# A minibinder for a Lactobacillaceae MerR family regulator

The target was a MerR family transcriptional regulator from Lactobacillaceae, possibly a single domain of it.

Target sequence: MEEISKYGKRLHEIIRPDKILLSIRDAARASEVTDTQVRYWIKSGYLSTVKADNGAIKLGIGQIPLIRIIKAFMDEGYTLPAAAEKAQASREIVHSLSKLLLSRLGNIEKTEDGTIFDFGPLDEDPTQHVYGVDAGDQVKFIVQTAEK

Starting binder sequence: EINFSAGLKAASGAEDEEDYEEAVDKILDGYRKELEELIKKLLEELEKSEEEGEDNDEEIYKIAVEIYIVMMNMIAVFVIAKDKLEEMRKKKQ

In silico complex, binder last:
């Protein structure tokens, strides 16, 4: 089976992960909350938005984790302001992890020896790729020549 | 299919850090399996586009968005689990 990495340029032409914008409805469905909840949290200042050219309110895909965090803490009995504070405290970590994954993770492959995550070219030597390897009992990074 | 809320509710019943970590790992393993299926689906659409010259960019885009949504949910699990583990460690100390 051919790997996704063969199609990297093609995929980059179709989709830029850091520019994915979701409607309020799509964001609500992706995070198991209602449209009304998302709208209220936006108005309250707990979520960041972008206005599309047609005036519609959109959310960057990185807002999904924040929505999920708020919902999870409310389900544990926190008030909305307290749950939002948890999400706000995590904002920098969420943003950095989202950016790292959305910009660098190009392929995931399951093998007999574990799961391999291809994070793309090493800046110092682009003929090599950085791989994350989850072998079950250990998770590690390796740098290896990208031949395929 | 993975239910994020149900998985976290089950994990919240864990008695210690090891049991909690194991419950969280099950949630993440479910998402990893979903990613594998979505990546296979994406590869099938990319191969179809190449072989037939058919314009299926919209379908490829939709599958890719689904993949990224799964990744975002996994980040949420990680952050929530980190907070819970820190709380458990504080109560133990």
């Amino acid at each position: 089976m051919e790997e996704i990495s063969k199609y990297g340029k093609r995929l980059h032409e179709i989709i830029r992960p850091d520019k994915i914008l979701l409607s309020i409805r799509d964001a609500a469905r992706a995070s198991e909350v209602t449209d009304t909840q998302v709208r209220y949290w936006i108005k309250s200042g707990y979520l960041s938005t972008v206005k599309a050219d047609n005036g519609a309110i959109k959310l960057g895909i990185g807002q999904i984790p924040l929505i999920r965090i708020i919902k999870a803490f409310m389900d544990e009995g926190y008030t909305l302001p307290a749950a939002a504070e948890k999400a706000q405290a995590s904002r920098e970590i969420v943003h950095s992890l989202s950016k790292l994954l959305l910009s660098r993770l190009g392929n995931i492959e399951k093998t007999e020896d574990g799961t391999i995550f291809d994070f793309g070219p090493l800046d110092e030597d682009p003929t090599q790729h950085v791989y994350g390897v989850d072998a079950g009992d250990q998770v590690k990074f390796i740098v290896q020549t990208a031949e395929k | 299919e993975i239910n994020f809320s149900a998985g976290l509710k089950a994990a919240s019943g864990a008695e210690d850090e090891e049991d909690y970590e194991e419950a969280v790992d099950k949630i993440l393993d479910g998402y990893r399996k979903e990613l594998e299926e979505l990546i296979k689906k994406l590869l099938e659409e990319l191969e179809k586009s190449e072989e037939e010259g058919e314009d299926n960019d919209e379908e490829i885009y939709k599958i890719a968005v689904e993949i990224y949504i799964v990744m975002m949910n996994m980040i949420a699990v990680f952050v929530i689990a980190k907070d819970k583990l820190e709380e458990m460690r504080k109560k133990k100390q």

Every structure and binding outcome described here was predicted by computation, not measured.

## Leu46 to Phe and Ala76 to Leu

In the starting design, the first incumbent, binder Leu46 in helix 2 lay against target Tyr7 and Leu11, and binder Ala76 in helix 3 met target Pro65 and Arg68. Enlarging both was strongly disfavored by the calculation. No reliable pose emerged, so the contacts could not reveal which swap mattered.

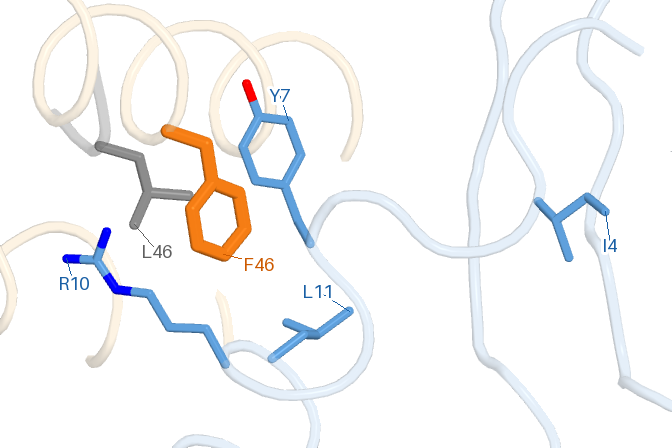
Leu46 to Phe beside target Ile4, Tyr7, Arg10 and Leu11, with the old side chain gray, the new one orange and target residues blue. Dashes in these pictures mark polar contacts in a single prediction; a bond that most other predictions lack is treated as absent in the text.

## Ala64 to Asp and Ala76 to Met

Binder Ala64, in helix 3, touched target Ile15, while binder Ala76 faced target Pro65 and Arg68. The calculation heavily disfavored this pair, again without a dependable pose. Aspartate may have been costly beside a hydrocarbon side chain. Both designs enlarging Ala76 fared badly, suggesting little room there, though neither tested it alone.

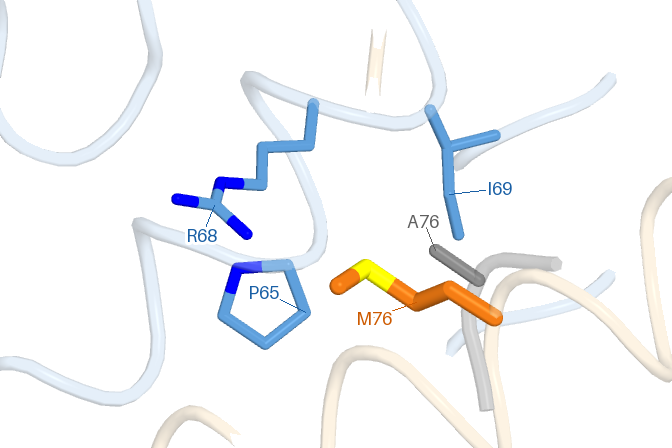
Ala76 to Met beside target Pro65, Arg68 and Ile69.

## Tyr61 to Trp and Asn73 to Asp

In helix 3, binder Tyr61 covered target Ile14 and Ile15, and binder Asn73 hydrogen-bonded to target Arg68. This design was disfavored. Asp73 formed a salt bridge with that arginine, but Trp61 traded target Ile14 for Ile20, and binder Tyr68, Met72 and Phe78 lost nonpolar contacts. The charge pair apparently did not compensate for looser packing along the helix.

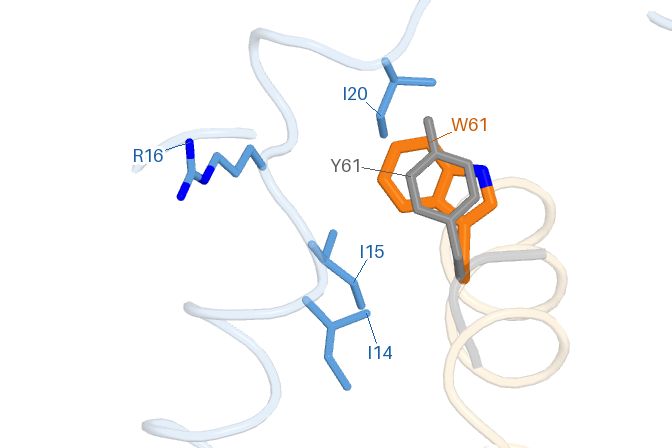
Tyr61 to Trp beside target Ile14, Ile15, Arg16 and Ile20.

## Phe4 to Gln and Val79 to Arg

Binder Phe4, in helix 1, rested on target Arg68, and binder Val79, in helix 3, on target Ile69. The calculation disfavored the swaps by a wide margin. Gln4 left the arginine and made a backbone hydrogen bond with target Glu32. Arg79 kept its neighbor and hydrogen-bonded to target Ser90, while binder Phe78 lost target Leu97. Losing the ring, or placing a charge beside isoleucine, may have outweighed the added bonds.

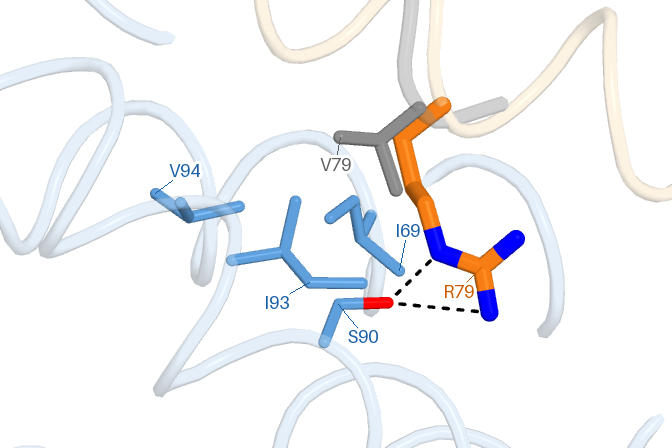
Val79 to Arg beside target Ile69, Ser90, Ile93 and Val94.

## Glu36 to Gln, Asp57 to Glu and Phe78 to Tyr

Binder Glu36, in helix 2, grazed target Lys110. In helix 3, binder Asp57 formed a salt bridge with target Arg10 and touched Ile14, and binder Phe78 met target Leu97. The calculation had no clear preference, and the incumbent stayed. Gln36 found no lasting partner, while Glu57 and Tyr78 preserved their predecessors' contacts. Retaining the charge and the ring probably made these swaps tolerable.

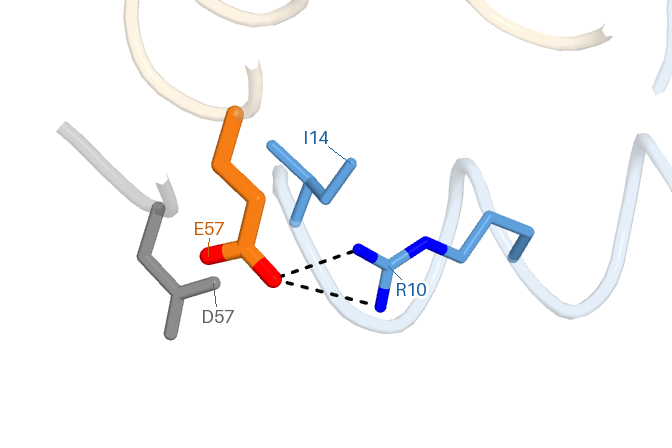
Asp57 to Glu beside target Arg10 and Ile14.

## Asp57 to Ser and Ile60 to Phe

Binder Asp57 and Ile60, a helical turn apart, both touched target Ile14, and the aspartate also paired with target Arg10. The result was disfavored by the calculation. Phe60 still reached the isoleucine, but Ser57 held no stable contact, and binder Leu42 and Leu46 lost target Leu11. The missing salt bridge was one plausible cost, and the larger ring nudging helix 2 was another.

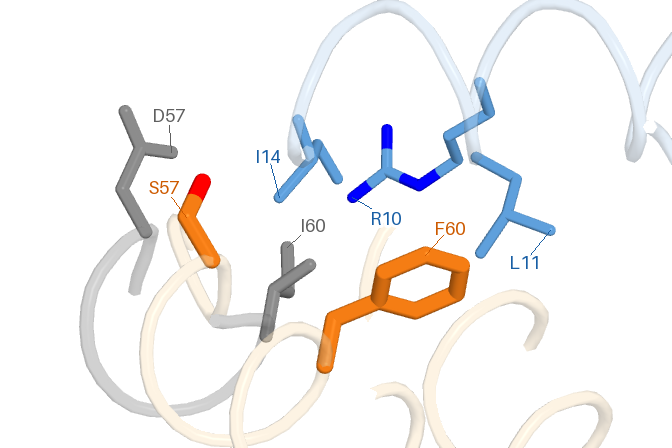
Ile60 to Phe and Asp57 to Ser beside target Arg10, Leu11 and Ile14.

## Glu36 to Asp, Leu42 to Asn and Ile60 to Asp

Binder Glu36 only brushed target Lys110, whereas binder Leu42, in helix 2, sat against target Ile4 and Leu11, and binder Ile60 against target Ile14. This combination was sharply disfavored. Asp36 gained a salt bridge to the lysine and Asn42 a hydrogen bond to target Tyr7, but Asp60 merely skimmed target Arg10. The original nonpolar contacts vanished, probably because polar groups shed water at a cost that hydrocarbon surfaces cannot repay.

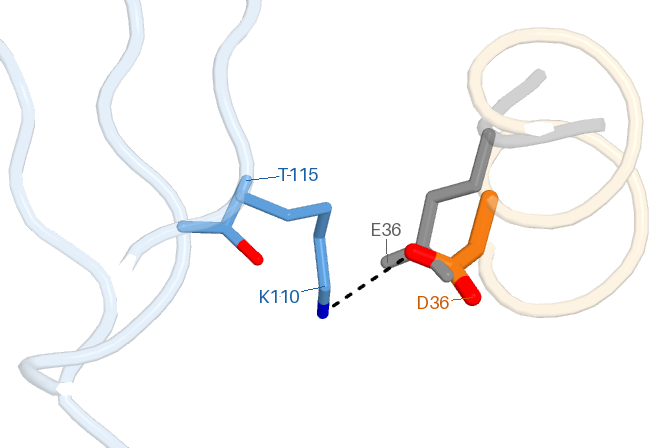
Glu36 to Asp beside target Lys110 and Thr115.

## Glu36 to Leu, Glu47 to Asp and Ile75 to Gln

In helix 2, binder Glu36 lightly touched target Lys110, and binder Glu47 did the same with target Glu2 and Tyr7. Binder Ile75, in helix 3, nestled among target Pro65, Leu97, Ser98 and Leu101. The calculation strongly disfavored the design. Leu36 reached target Thr115 and Asp47 hydrogen-bonded to target Tyr7. Gln75 bonded to target Ser98 but lost Pro65 and Leu101, making an amide in this largely nonpolar pocket the likeliest liability.

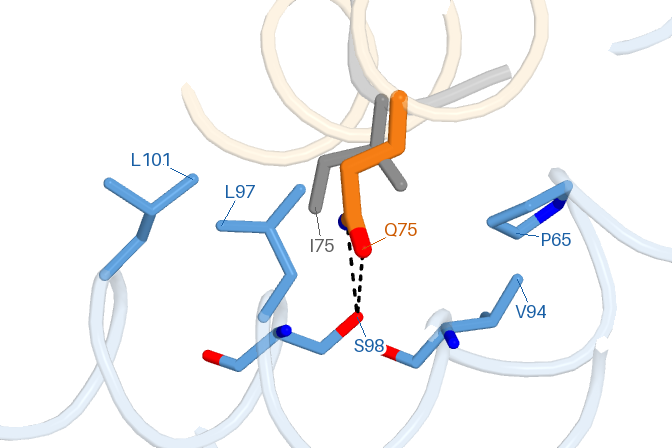
Ile75 to Gln beside target Pro65, Val94, Leu97, Ser98 and Leu101.

## Ser5 to Asn, Ile39 to Phe and Leu46 to Phe

Binder Ser5, in helix 1, hydrogen-bonded to target Glu32. In helix 2, binder Ile39 touched target Ile4 and Ile108, and binder Leu46 touched target Tyr7 and Leu11. The calculation favored this design, which became the incumbent with all three swaps.

Asn5 bonded with target Glu32 through backbone atoms and reached target Lys71. Phe39 lay along the target strand at Gly106, Asn107 and Ile108, while Phe46 spanned target Ile4, Tyr7, Arg10 and Leu11. Broader coverage by the rings plausibly helped, although no swap was isolated. Phe46 had also appeared in the first design, which pointed further suspicion at Leu76 there.

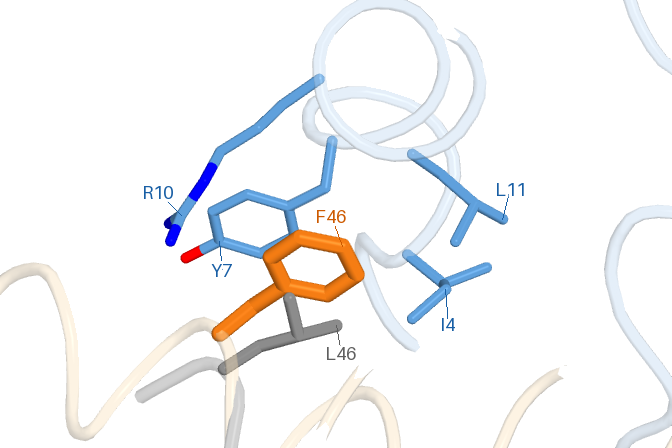
Leu46 to Phe beside target Ile4, Tyr7, Arg10 and Leu11.

## Asn3 to Asp and Phe46 to Tyr

Binder Asn3, in the opening loop, was in marginal contact with target Glu32, and binder Phe46 lay among target Ile4, Tyr7, Arg10 and Leu11. These swaps were disfavored by the calculation. Asp3 put a negative charge near the glutamate, Tyr46 retained only target Tyr7, and contacts along helix 2 rearranged. Charge repulsion, a poorly accommodated hydroxyl, or both could have been responsible.

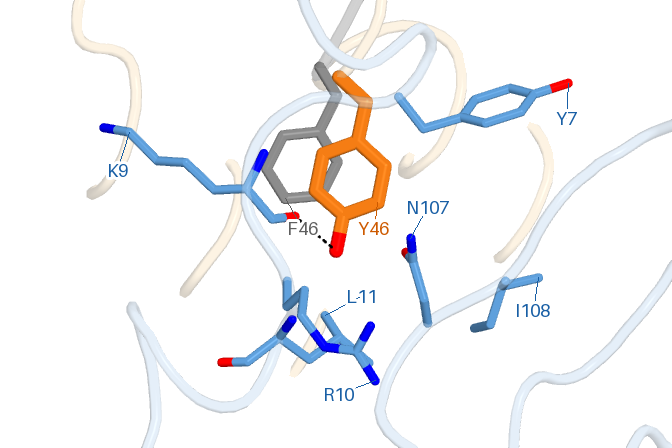
Phe46 to Tyr, with the old binder laid onto the new pose, beside target Tyr7, Lys9, Arg10, Leu11, Asn107 and Ile108.

## Tyr68 to Arg and Ile75 to Tyr

In helix 3, binder Tyr68 contacted target Ile15, Pro17, Ile20 and Leu102, and binder Ile75 contacted target Val94, Leu97, Ser98 and Leu101. The calculation came out heavily against the pair, and the binder shifted on the target. Arg68 of the binder touched only target Ser98, while Tyr75 moved to target Ser90, Ile93 and Val94. A charge and a bulky ring apparently could not reproduce the fit in these nonpolar pockets.

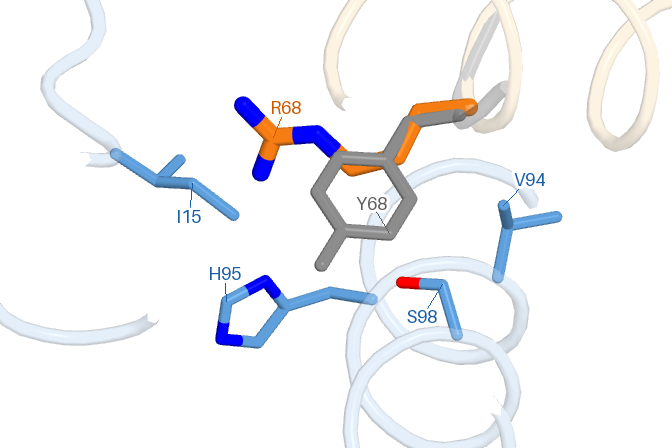
Tyr68 to Arg, with the old binder laid onto the new pose, beside target Ile15, Val94, His95 and Ser98.

## Glu50 to Ser, Tyr68 to Leu and Met72 to Leu

Binder Glu50, in helix 2, hydrogen-bonded to target Tyr7. Binder Tyr68 covered target Ile15, Pro17, Ile20 and Leu102, and nearby binder Met72 reached target Ile61, Ile64, Pro65, Ser98 and Leu102. The design was disfavored. Ser50 lost the hydrogen bond, Leu68 kept only target Leu102, and Leu72 gave up target Ile64 and Leu102. Hydrophobicity alone seemed insufficient, as the shorter side chains covered less surface.

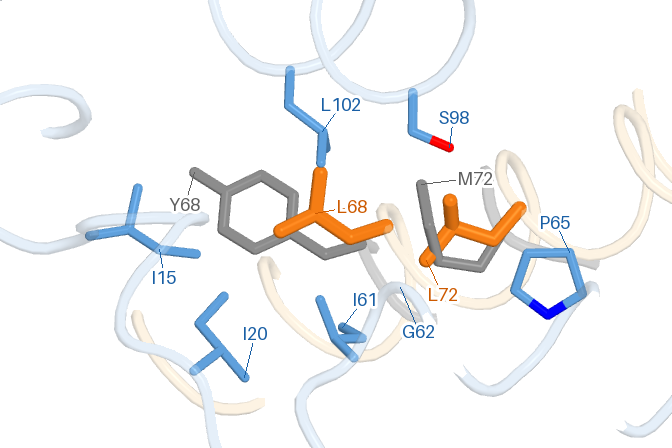
Tyr68 to Leu and Met72 to Leu beside target Ile15, Ile20, Ile61, Gly62, Pro65, Ser98 and Leu102.

## Val65 to Ala and Asn73 to Tyr

In helix 3, binder Val65 lightly touched target Ile15 and Ile20, and binder Asn73 hydrogen-bonded to target Arg68. The calculation disfavored this pair by a large margin. Ala65 remained peripheral. Tyr73 leaned on target Ala30, Ile64 and Arg68 and bonded to the Ala30 backbone, while binder Ile69 lost that alanine. The ring may have crowded its neighbor, but the contacts did not explain so large a drop.

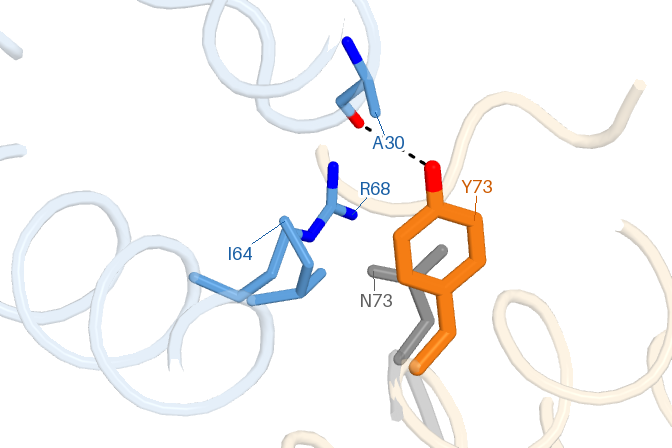
Asn73 to Tyr beside target Ala30, Ile64 and Arg68.

## Glu36 to Ala and Ile69 to Leu

Binder Glu36 now lay against target Ile108, and binder Ile69, in helix 3, met target Ala30 and Ile61. This pair was favored by the calculation, and both swaps entered the incumbent.

Leu69 kept the same partners, and Ala36 just grazed target Ile108 and Lys110. Nearby, binder Asp29 gained a salt bridge to target Lys110, binder Lys33 touched the same lysine, and binder Arg32 reached target Ile108. The small alanine may have let helix 2 settle closer. Both new residues also suit helices well, and their contributions could not be separated.

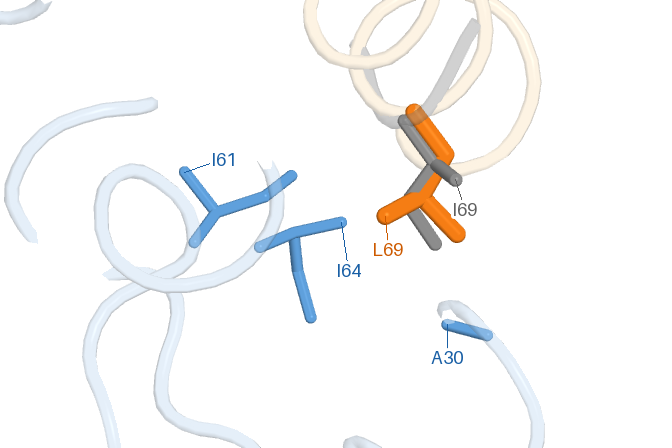
Ile69 to Leu beside target Ala30, Ile61 and Ile64.

## Lys33 to Asp, Leu43 to Lys and Glu50 to Asp

Along helix 2, binder Lys33 touched target Lys110, and binder Leu43 touched target Glu3, Ile4 and Tyr7. Binder Glu50 paired with target Lys6 and hydrogen-bonded to Tyr7. The design was neither favored nor disfavored, leaving the incumbent in place. Asp33 formed a salt bridge to target Lys110 as binder Asp29 lost its own. Lys43 kept target Glu3 and Ile4, and Asp50 kept only the hydrogen bond. Gains and losses seemingly canceled.

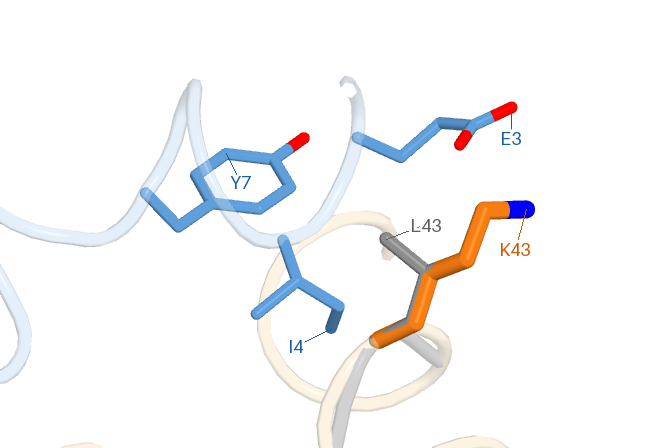
Leu43 to Lys beside target Glu3, Ile4 and Tyr7.

## Arg32 to Ile and Leu43 to Lys

Binder Arg32, in helix 2, lay on target Ile108 and Phe117, close to the like charge of target Lys110. Binder Leu43 met target Glu3, Ile4 and Tyr7. The calculation rated the pair about level with the incumbent, which was retained. Ile32 removed the charge but kept only target Phe117, and Lys43 kept only target Tyr7. Lysine's appearance in two neutral designs suggested that position 43 was exposed enough to accept a charge.

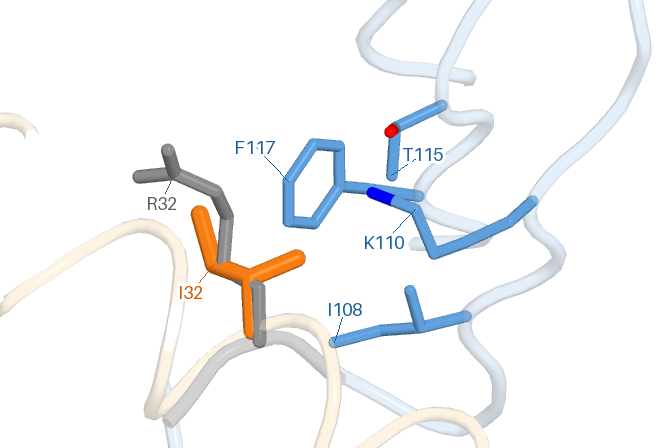
Arg32 to Ile beside target Ile108, Lys110, Thr115 and Phe117.

## Tyr68 to Trp and Leu69 to Val

Binder Tyr68 occupied the patch of target Ile15, Pro17, Ile20 and Leu102, while binder Leu69 met target Ala30 and Ile61. The swaps were strongly disfavored. Trp68 gained target Ile61 and Leu101 but lost Ile15, and Val69 retained only target Ala30. Binder Asp29 and Lys33 also lost target Lys110. An oversized ring beside a shortened neighbor may have altered how the helices sat.

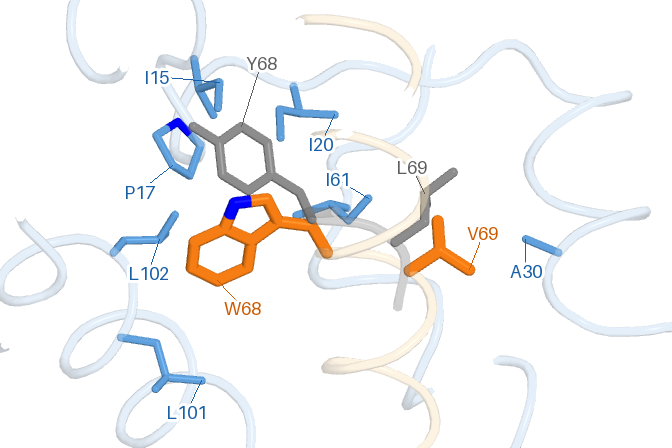
Tyr68 to Trp and Leu69 to Val beside target Ile15, Pro17, Ile20, Ala30, Ile61, Leu101 and Leu102.

## Lys9 to Ile and Phe78 to Val

Binder Lys9, in helix 1, had no persistent target partner, and binder Phe78 rested on target Leu97. The calculation disfavored this design. Neither new residue held a contact, and binder Asp29 lost its salt bridge to target Lys110. Valine was probably too short to reach the leucine that both phenylalanine and tyrosine had touched, though Ile9 could also have contributed.

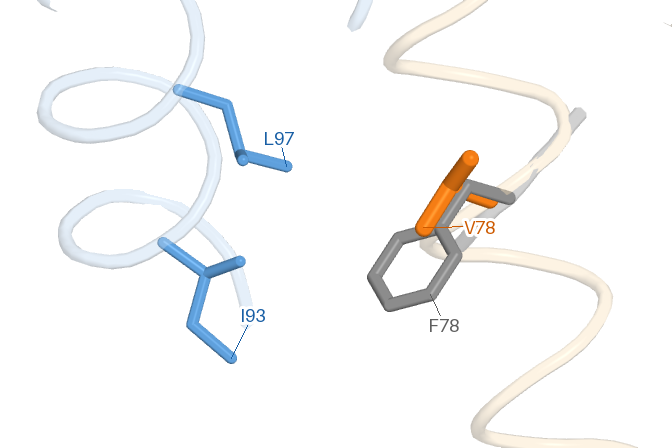
Phe78 to Val beside target Ile93 and Leu97.

## The resulting binder

The best design overall carried Ser5 to Asn, Glu36 to Ala, Ile39 to Phe, Leu46 to Phe and Ile69 to Leu. The calculation favored it over the start and predicted its interface with confidence.

Final binder sequence: EINFNAGLKAASGAEDEEDYEEAVDKILDGYRKELAELFKKLLEEFEKSEEEGEDNDEEIYKIAVEIYLVMMNMIAVFVIAKDKLEEMRKKKQ

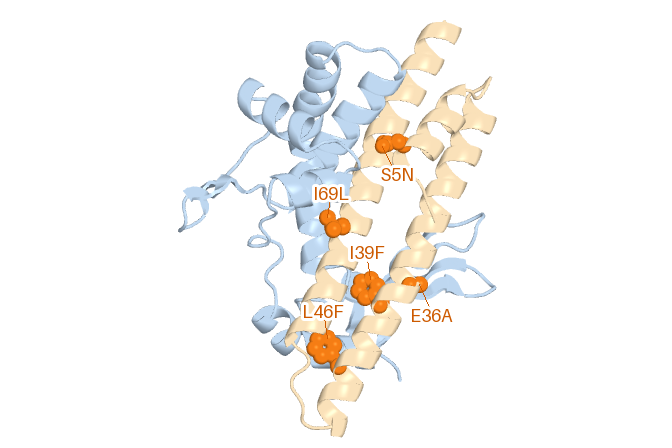
The whole final complex, with the target pale blue, the binder pale orange and side chains that differ from the start as orange spheres.

## What the predictions favor against this target

The predictions favored a broad, closely fitted nonpolar face, although swaps were always tested in groups. Binder helix 3 carried much of it: Tyr68 on target Ile15, Pro17, Ile20 and Leu102, Leu69 on target Ala30 and Ile61, long Met72 between target Ile64 and Leu102, and aliphatic Ile75 against target Leu97 and Leu101. Every design replacing binder Tyr68 or Ile75 was disfavored. Small alanines at binder positions 64 and 76, an asparagine at 73 and an aromatic ring at 78 were also preferred.

On binder helix 2, the favored set was Phe39 along target Gly106 to Ile108, Phe46 among target Tyr7, Arg10 and Leu11, and a small residue at 36. Around the edges, the predictions supported an acid at binder position 57 for target Arg10 and Asn5 near target Glu32, while binder positions 32, 33 and 43 appeared tolerant.

The patterns to avoid were polar or charged side chains at binder positions 42, 60, 64, 75 and 79, added bulk at 73 and 76, and possibly an acid near target Glu32. New hydrogen bonds and salt bridges did not rescue predicted binding when nonpolar packing was lost.